Tuning a minibinder against a DUF1801 domain-containing protein

The target, a DUF1801 domain-containing protein: MAKNNKPASEEQVADYLGKLDHPLKDVVEALREIVLATDTEIGEQVKWNSPSFYYKGEMKEFDAKEYKRDIVVFNLHKKDTVLLVFPTGAVVNDKTGFLEGKYPDGRRMAKFSAIDEVQIKKKDLQAVLKEWLKQVEK

The starting 82-residue binder: LEEYLEELKEILKNANPDDIVPELRFKLWAIEEEYGDENPELIKKFIREMEKIIKEIGKGRYSEETIEELEKVIEKFRKSIQ

This is the structural model for those sequences.
């Protein structure tokens, strides 16, 4: 069925943020801007009831991974943390130490709990995002 | 952990049936990251409460197949925190 009345993916995230009742909303908004500013082929949508960012460019037809276009999803479950979940974060050779976790399924994490951390970690976040994008097979 | 149980209730009441399984999986990833080193007995109790909530609220709202998938997600979570 056509989704003619569904907002554009950009509107979905804007609408989500407008309704968001989260103490770290300013952190979420700042991270969103940083992620989108990293590369023009990063899109946004609401996925799993969360702000989600995906690769919207050309990609090889076959992809054995469950999260083939997903780059990072903001998990806002905790009120004192913005948890960035990278579903395939293991593909990134992260020299900065920004990514955390050693999960066998390949997911990685990063946590933010205050607005000042966003600017401190901005370069590392963007480096991880750029490295992830280099792993996309076209 | 009690706030997560309340969130689970809200998710089960409001989620799109097509998205509830991946949405629960995503929520549990955050809990695993935050509480992976927590007291094992506390985590086991939390898991039991989640199973009860899924059966109580999910019964009649989701198909038996969906309930089974939710239970499999919880079982995978349980194994990941051992």
């Amino acid at each position: 069925m056509a989704k003619n009345n569904k907002p554009a993916s950009e509107e979905q995230v804007a609408d989500y943020l407008g309704k968001l009742d989260h103490p770290l909303k300013d952190v979420v908004e700042a991270l969103r801007e940083i992620v989108l500013a990293t590369d023009t082929e990063i899109g946004e949508q609401v996925k799993w009831n969360s702000p989600s960012f995906y690769y919207k460019g050309e990609m090889k037809e076959f992809d054995a991974k469950e999260y083939k276009r997903d780059i990072v999803v903001f998990n806002l479950h905790k009120k004192d943390t913005v948890l960035l979940v990278f579903p395939t974060g293991a593909v990134v050779n992260d020299k900065t130490g920004f990514l955390e976790g050693k999960y066998p399924d390949g997911r990685r994490m990063a946590k933010f709990s205050a607005i000042d951390e966003v600017q401190i970690k901005k370069k590392d976040l963007q480096a991880v995002l750029k490295e992830w994008l280099k792993q996309v097979e076209k | 952990l009690e706030e997560y149980l309340e969130e689970l209730k809200e998710i089960l009441k409001n989620a799109n049936p097509d998205d509830i399984v991946p949405e629960l999986r995503f929520k549990l990833w955050a809990i695993e990251e935050e509480y992976g080193d927590e007291n094992p007995e506390l985590i086991k109790k939390f898991i039991r409460e989640m199973e009860k909530i899924i059966k109580e609220i999910g019964k009649g709202r989701y198909s038996e197949e969906t309930i089974e998938e939710l239970e499999k997600v919880i079982e995978k979570f349980r194994k990941s925190i051992q």

The target site spans strand residues, including S50, V73, N75, L83, V85 and K111, and loop residues, including W48, Y67, H77, K78, D105 and R107. All structures and outcomes here are computed predictions, untested by experiment. Each mutant is built on, and compared with, the best design so far. Swaps always name binder residues, and the partners they touch belong to the target.

Binder P22 lies in helix 2, with unknown contacts because the starting design has no reliable pose. Does P22L bring stronger predicted binding?

Result: No, predicted binding weakens. The pose remains uncertain, so contacts offer no explanation.

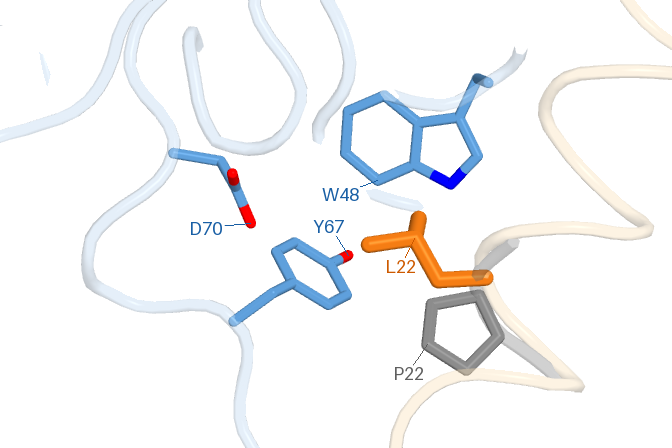
P22L near target W48, Y67 and D70, with the old binder overlaid on the new pose (old side chain gray, new orange, target blue). Throughout, dashed lines are the polar contacts of just the one model drawn; some don't hold up in repeat predictions, and the text doesn't count them.

Binder E34 and Y35, also in helix 2, likewise have no known partners. Is the binder predicted to attach better after E34D+Y35V?

Result: No, it is predicted to attach less well. Again there is no dependable pose to interpret.

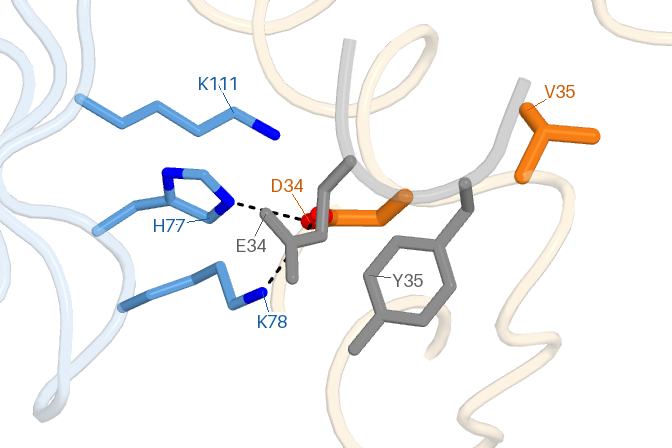
E34D+Y35V near target H77, K78 and K111.

With binder P22 and E34 still unplaced, would P22L+E34L count as maturing the predicted affinity?

Result: Yes, predicted affinity improves greatly, and both swaps are kept. L22 packs against target W48, K65, E66 and Y67, with a backbone hydrogen bond to Y67. L34 meets target L83 and K78. The leucines plausibly anchor both ends of the helix. P22L did not help alone, so E34L matters, either by itself or in partnership.

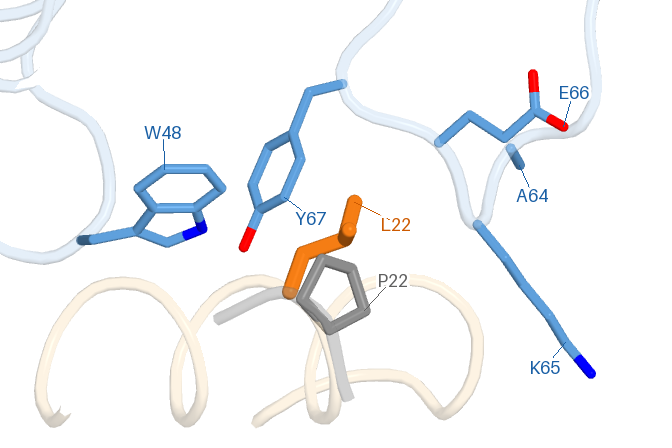
P22L beside target W48, K65, E66 and Y67, with the old binder overlaid on the new pose.

Binder D19, in a loop, hydrogen-bonds to target W48, while R25 in helix 2 rests against target Y67. Assume D19M+R25M is introduced. Is binding predicted to drop?

Result: Yes, it is predicted to drop. M25 still contacts Y67, but M19 only grazes K47 and W48, and binder W29 loses its hydrogen bond to target D105. The lost polar contacts may outweigh gains elsewhere, though either swap could be responsible.

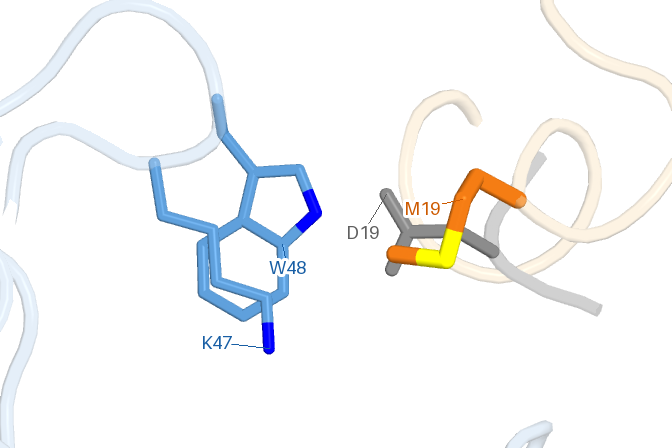
D19M beside target K47 and W48.

Binder W29 lies against target Y67, P87 and R107 and hydrogen-bonds to D105, while binder Y35 engages target H77 and K78. Imagine a version differing only by W29G+Y35Q. How would its predicted affinity compare?

Result: Predicted affinity is much lower, and no reliable pose remains. Removing two aromatic rings probably costs too much buried surface, and glycine may also loosen the helix.

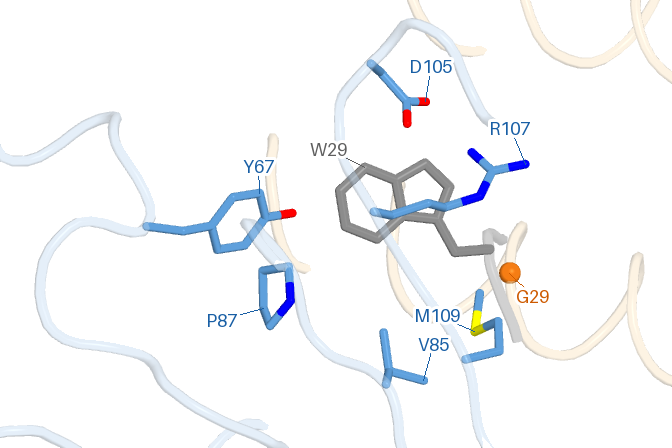
W29G near target Y67, P87, D105 and R107, with the mutant overlaid on the earlier pose.

Binder F26, in helix 2, nestles against target W48, V73 and V85. Does F26Y bring stronger predicted binding?

Result: Yes, predicted binding strengthens, and the swap is carried forward. Y26 retains that packing and adds hydrogen bonds to target S50 and N75, plus a backbone one to Y67. Binder Y4 also gains a bond to N75. Tyrosine seems to suit a greasy pocket with polar groups available to its hydroxyl.

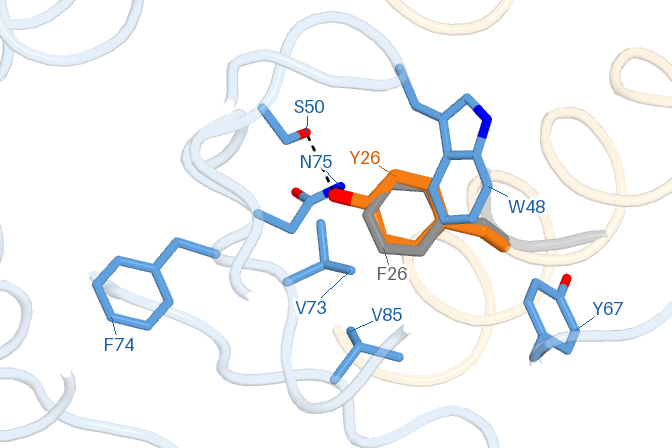
F26Y among target W48, S50, V73, N75 and V85.

Binder L22 sits between target W48 and Y67, and binder W29 spans target Y67, P87, D105 and R107. Is the binder predicted to attach better after L22D+W29Y?

Result: No, it is predicted to attach far less well, with no dependable pose. Burying aspartate among aromatic rings is probably costly, and tyrosine may not reproduce tryptophan's fit. Their effects cannot be separated.

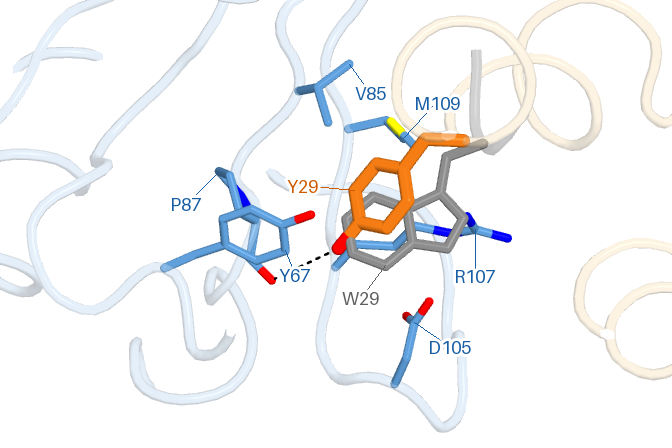
W29Y near target Y67, P87, D105 and R107.

Binder loop residue D18 brushes target A64 and K65, and binder R25 contacts target Y67. Would D18S+R25L count as maturing the predicted affinity?

Result: No, predicted affinity erodes sharply. S18 skims A64 and L25 still touches Y67, but binder D19 and L22 lose hold of target W48 as other residues meet it. This end of the interface appears to shift unfavorably.

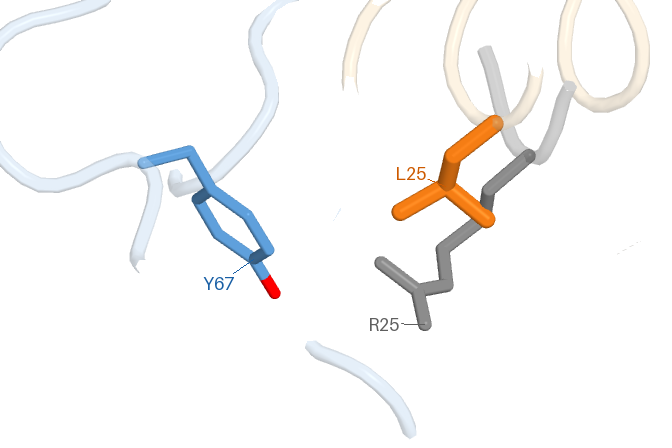
R25L beside target Y67.

Binder K76, in helix 4, has no lasting target contact, whereas R25 leans on target Y67. Assume R25L+K76H is introduced. Is binding predicted to drop?

Result: Yes, a steep drop is predicted, and the pose becomes uncertain. R25L is shared with the previous mutant, making it the likelier cause. Arginine's flat, charged tip may suit a tyrosine ring better than leucine does.

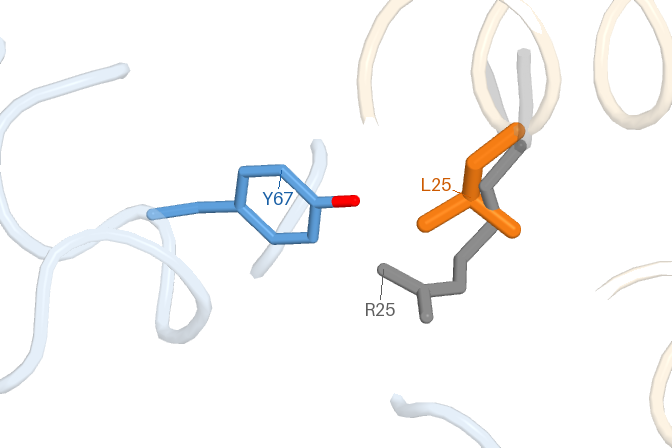
R25L near target Y67.

Binder L34 packs against target K78, T81 and L83, with a backbone hydrogen bond to K78. Binder E65, in helix 4, grazes target K65. Imagine a version differing only by L34M+E65N. How would its predicted affinity compare?

Result: Predicted affinity is roughly unchanged, and the swaps are not kept. Both new residues repeat the old contacts, suggesting that flexible, nonpolar methionine can stand in for leucine here.

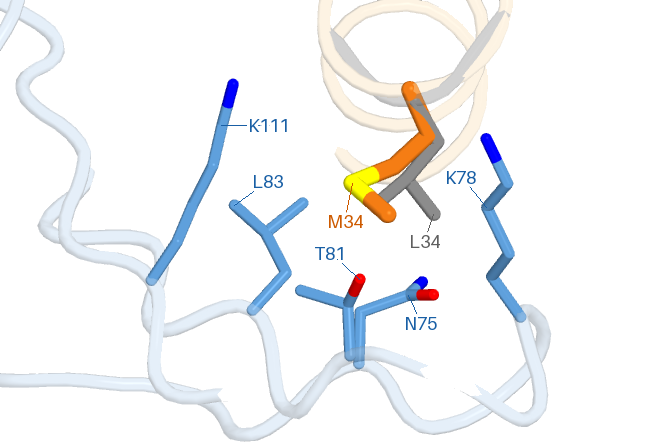
L34M beside target K78, T81 and L83.

Binder L22 contacts target W48 and the K65 to Y67 stretch, and binder L34 contacts target K78, T81 and L83. Does L22F+L34F bring stronger predicted binding?

Result: No, predicted binding weakens greatly. F22 touches W48, Y67 and P87 but leaves K65 and E66. Both positions lose their backbone hydrogen bonds, and binder D19 releases W48. One or both rings may be too bulky for the helix to seat closely.

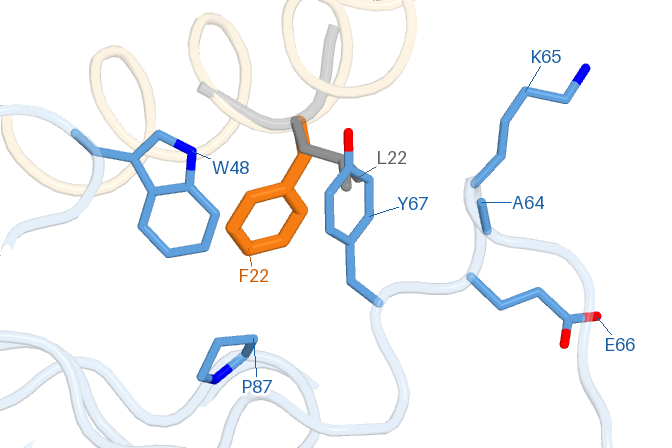
L22F among target W48, K65, E66, Y67 and P87.

Binder A30, in helix 2, sits against target N75. Is the binder predicted to attach better after A30N?

Result: No, it is predicted to attach less well. N30 still touches N75, but binder Y26 loses its packing and hydrogen bond there, and binder L34 leaves target T81. The larger side chain probably crowds a tight spot.

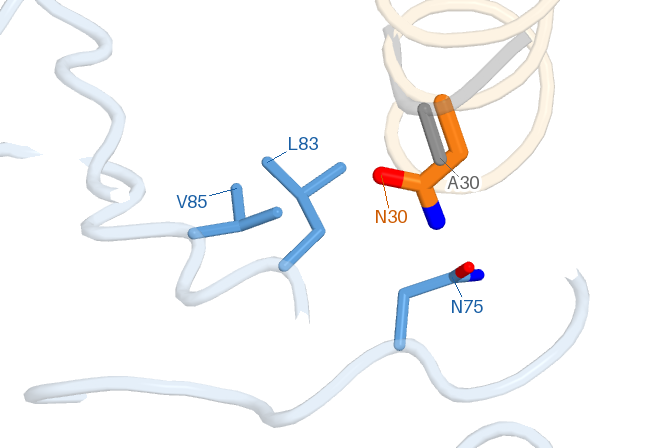
A30N beside target N75, L83 and V85.

Binder L22 packs against target W48 and Y67, and binder Y26 hydrogen-bonds to target S50 and N75. Would L22E+Y26F count as maturing the predicted affinity?

Result: No, predicted affinity falls sharply. E22 hydrogen-bonds to Y67 but gives up leucine's packing, and F26 lacks the hydroxyl's bonds. Undoing F26Y likely explains part of the loss, and a charge in a nonpolar niche the rest.

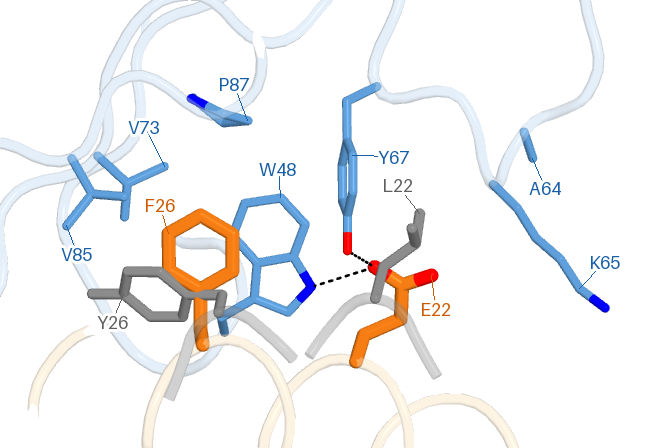
L22E+Y26F among target W48, Y67, V73 and V85.

Binder E32, in helix 2, forms a salt bridge with target R107. Assume E32G is introduced. Is binding predicted to drop?

Result: No, it is predicted to stay about level, and the swap is not kept. G32 makes no lasting contact, so the bridge apparently adds little, perhaps because water competes for both charges.

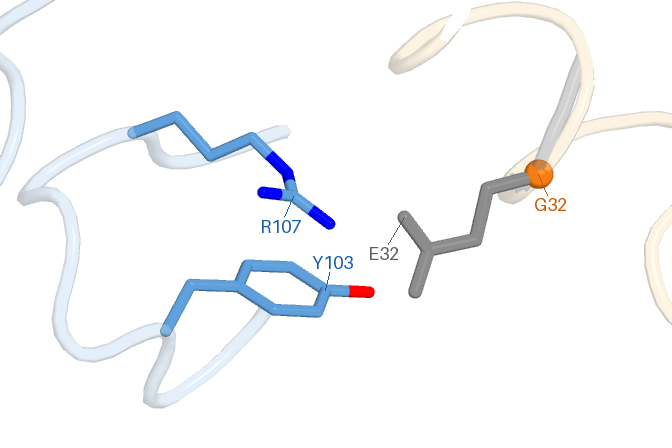
E32G near target Y103 and R107.

Binder R25 rests on target Y67, and binder loop residue E38 lightly touches target K78. Imagine a version differing only by R25A+E38R. How would its predicted affinity compare?

Result: Predicted affinity is much lower, with no reliable pose. Alanine probably cannot cover Y67, and R38 may repel K78. Either could drive the loss.

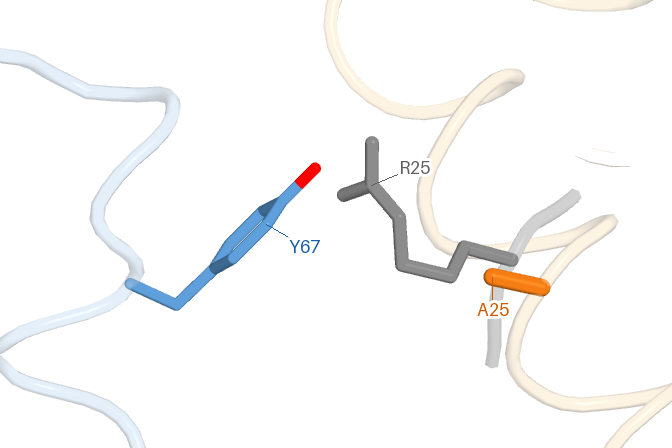
R25A near target Y67.

Binder N14, in helix 1, has no lasting target contact. Binder K27, in helix 2, lies against target W48 and hydrogen-bonds to N49. Does N14K+K27H bring stronger predicted binding?

Result: Yes, predicted binding strengthens, and both swaps are kept. H27 packs against W48 and hydrogen-bonds to its backbone, although binder Y26 loses its backbone bond to target Y67. K14 stays clear of the target. The histidine contact is a plausible cause, but neither swap is tested alone.

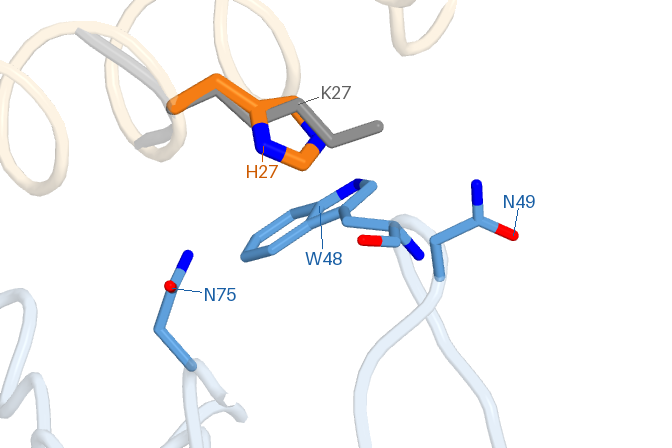
K27H beside target W48, N49 and N75.

The best design overall carries N14K+P22L+F26Y+K27H+E34L. It has a confidently modelled interface and is predicted to bind far better than the start.

Its sequence: LEEYLEELKEILKKANPDDIVLELRYHLWAIEELYGDENPELIKKFIREMEKIIKEIGKGRYSEETIEELEKVIEKFRKSIQ

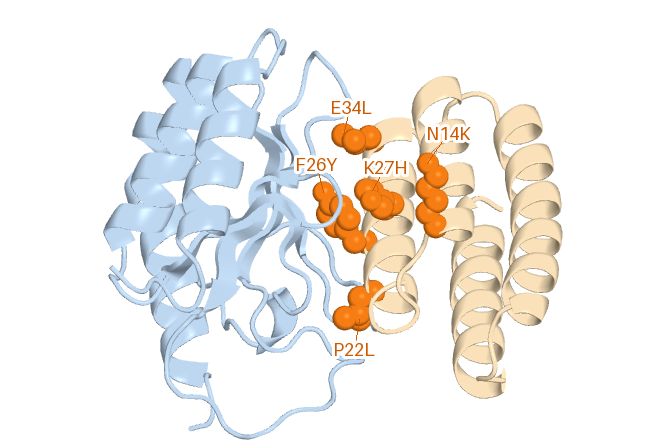
The final complex, with the target pale blue, the binder pale orange and the changed side chains as orange spheres.

The predictions favor a binder that lays helix 2 across the site, with medium-sized nonpolar anchors: leucine at 22 against target W48 and Y67, and leucine or methionine at 34 against target K78 and L83. Between them, binder position 26 prefers tyrosine, which packs while bonding to target S50 and N75, and position 30 favors small alanine. Binder R25 and W29, covering target Y67, appear worth keeping, as do D19 and H27 at target W48 and Y35 at target H77, though this evidence comes from paired swaps. Binder E33 and E38 form salt bridges with target K111 and K78, while the bridge from E32 seems dispensable. The predictions argue against acids at 22, phenylalanines at both anchors, crowding at 30, and replacing R25 or W29.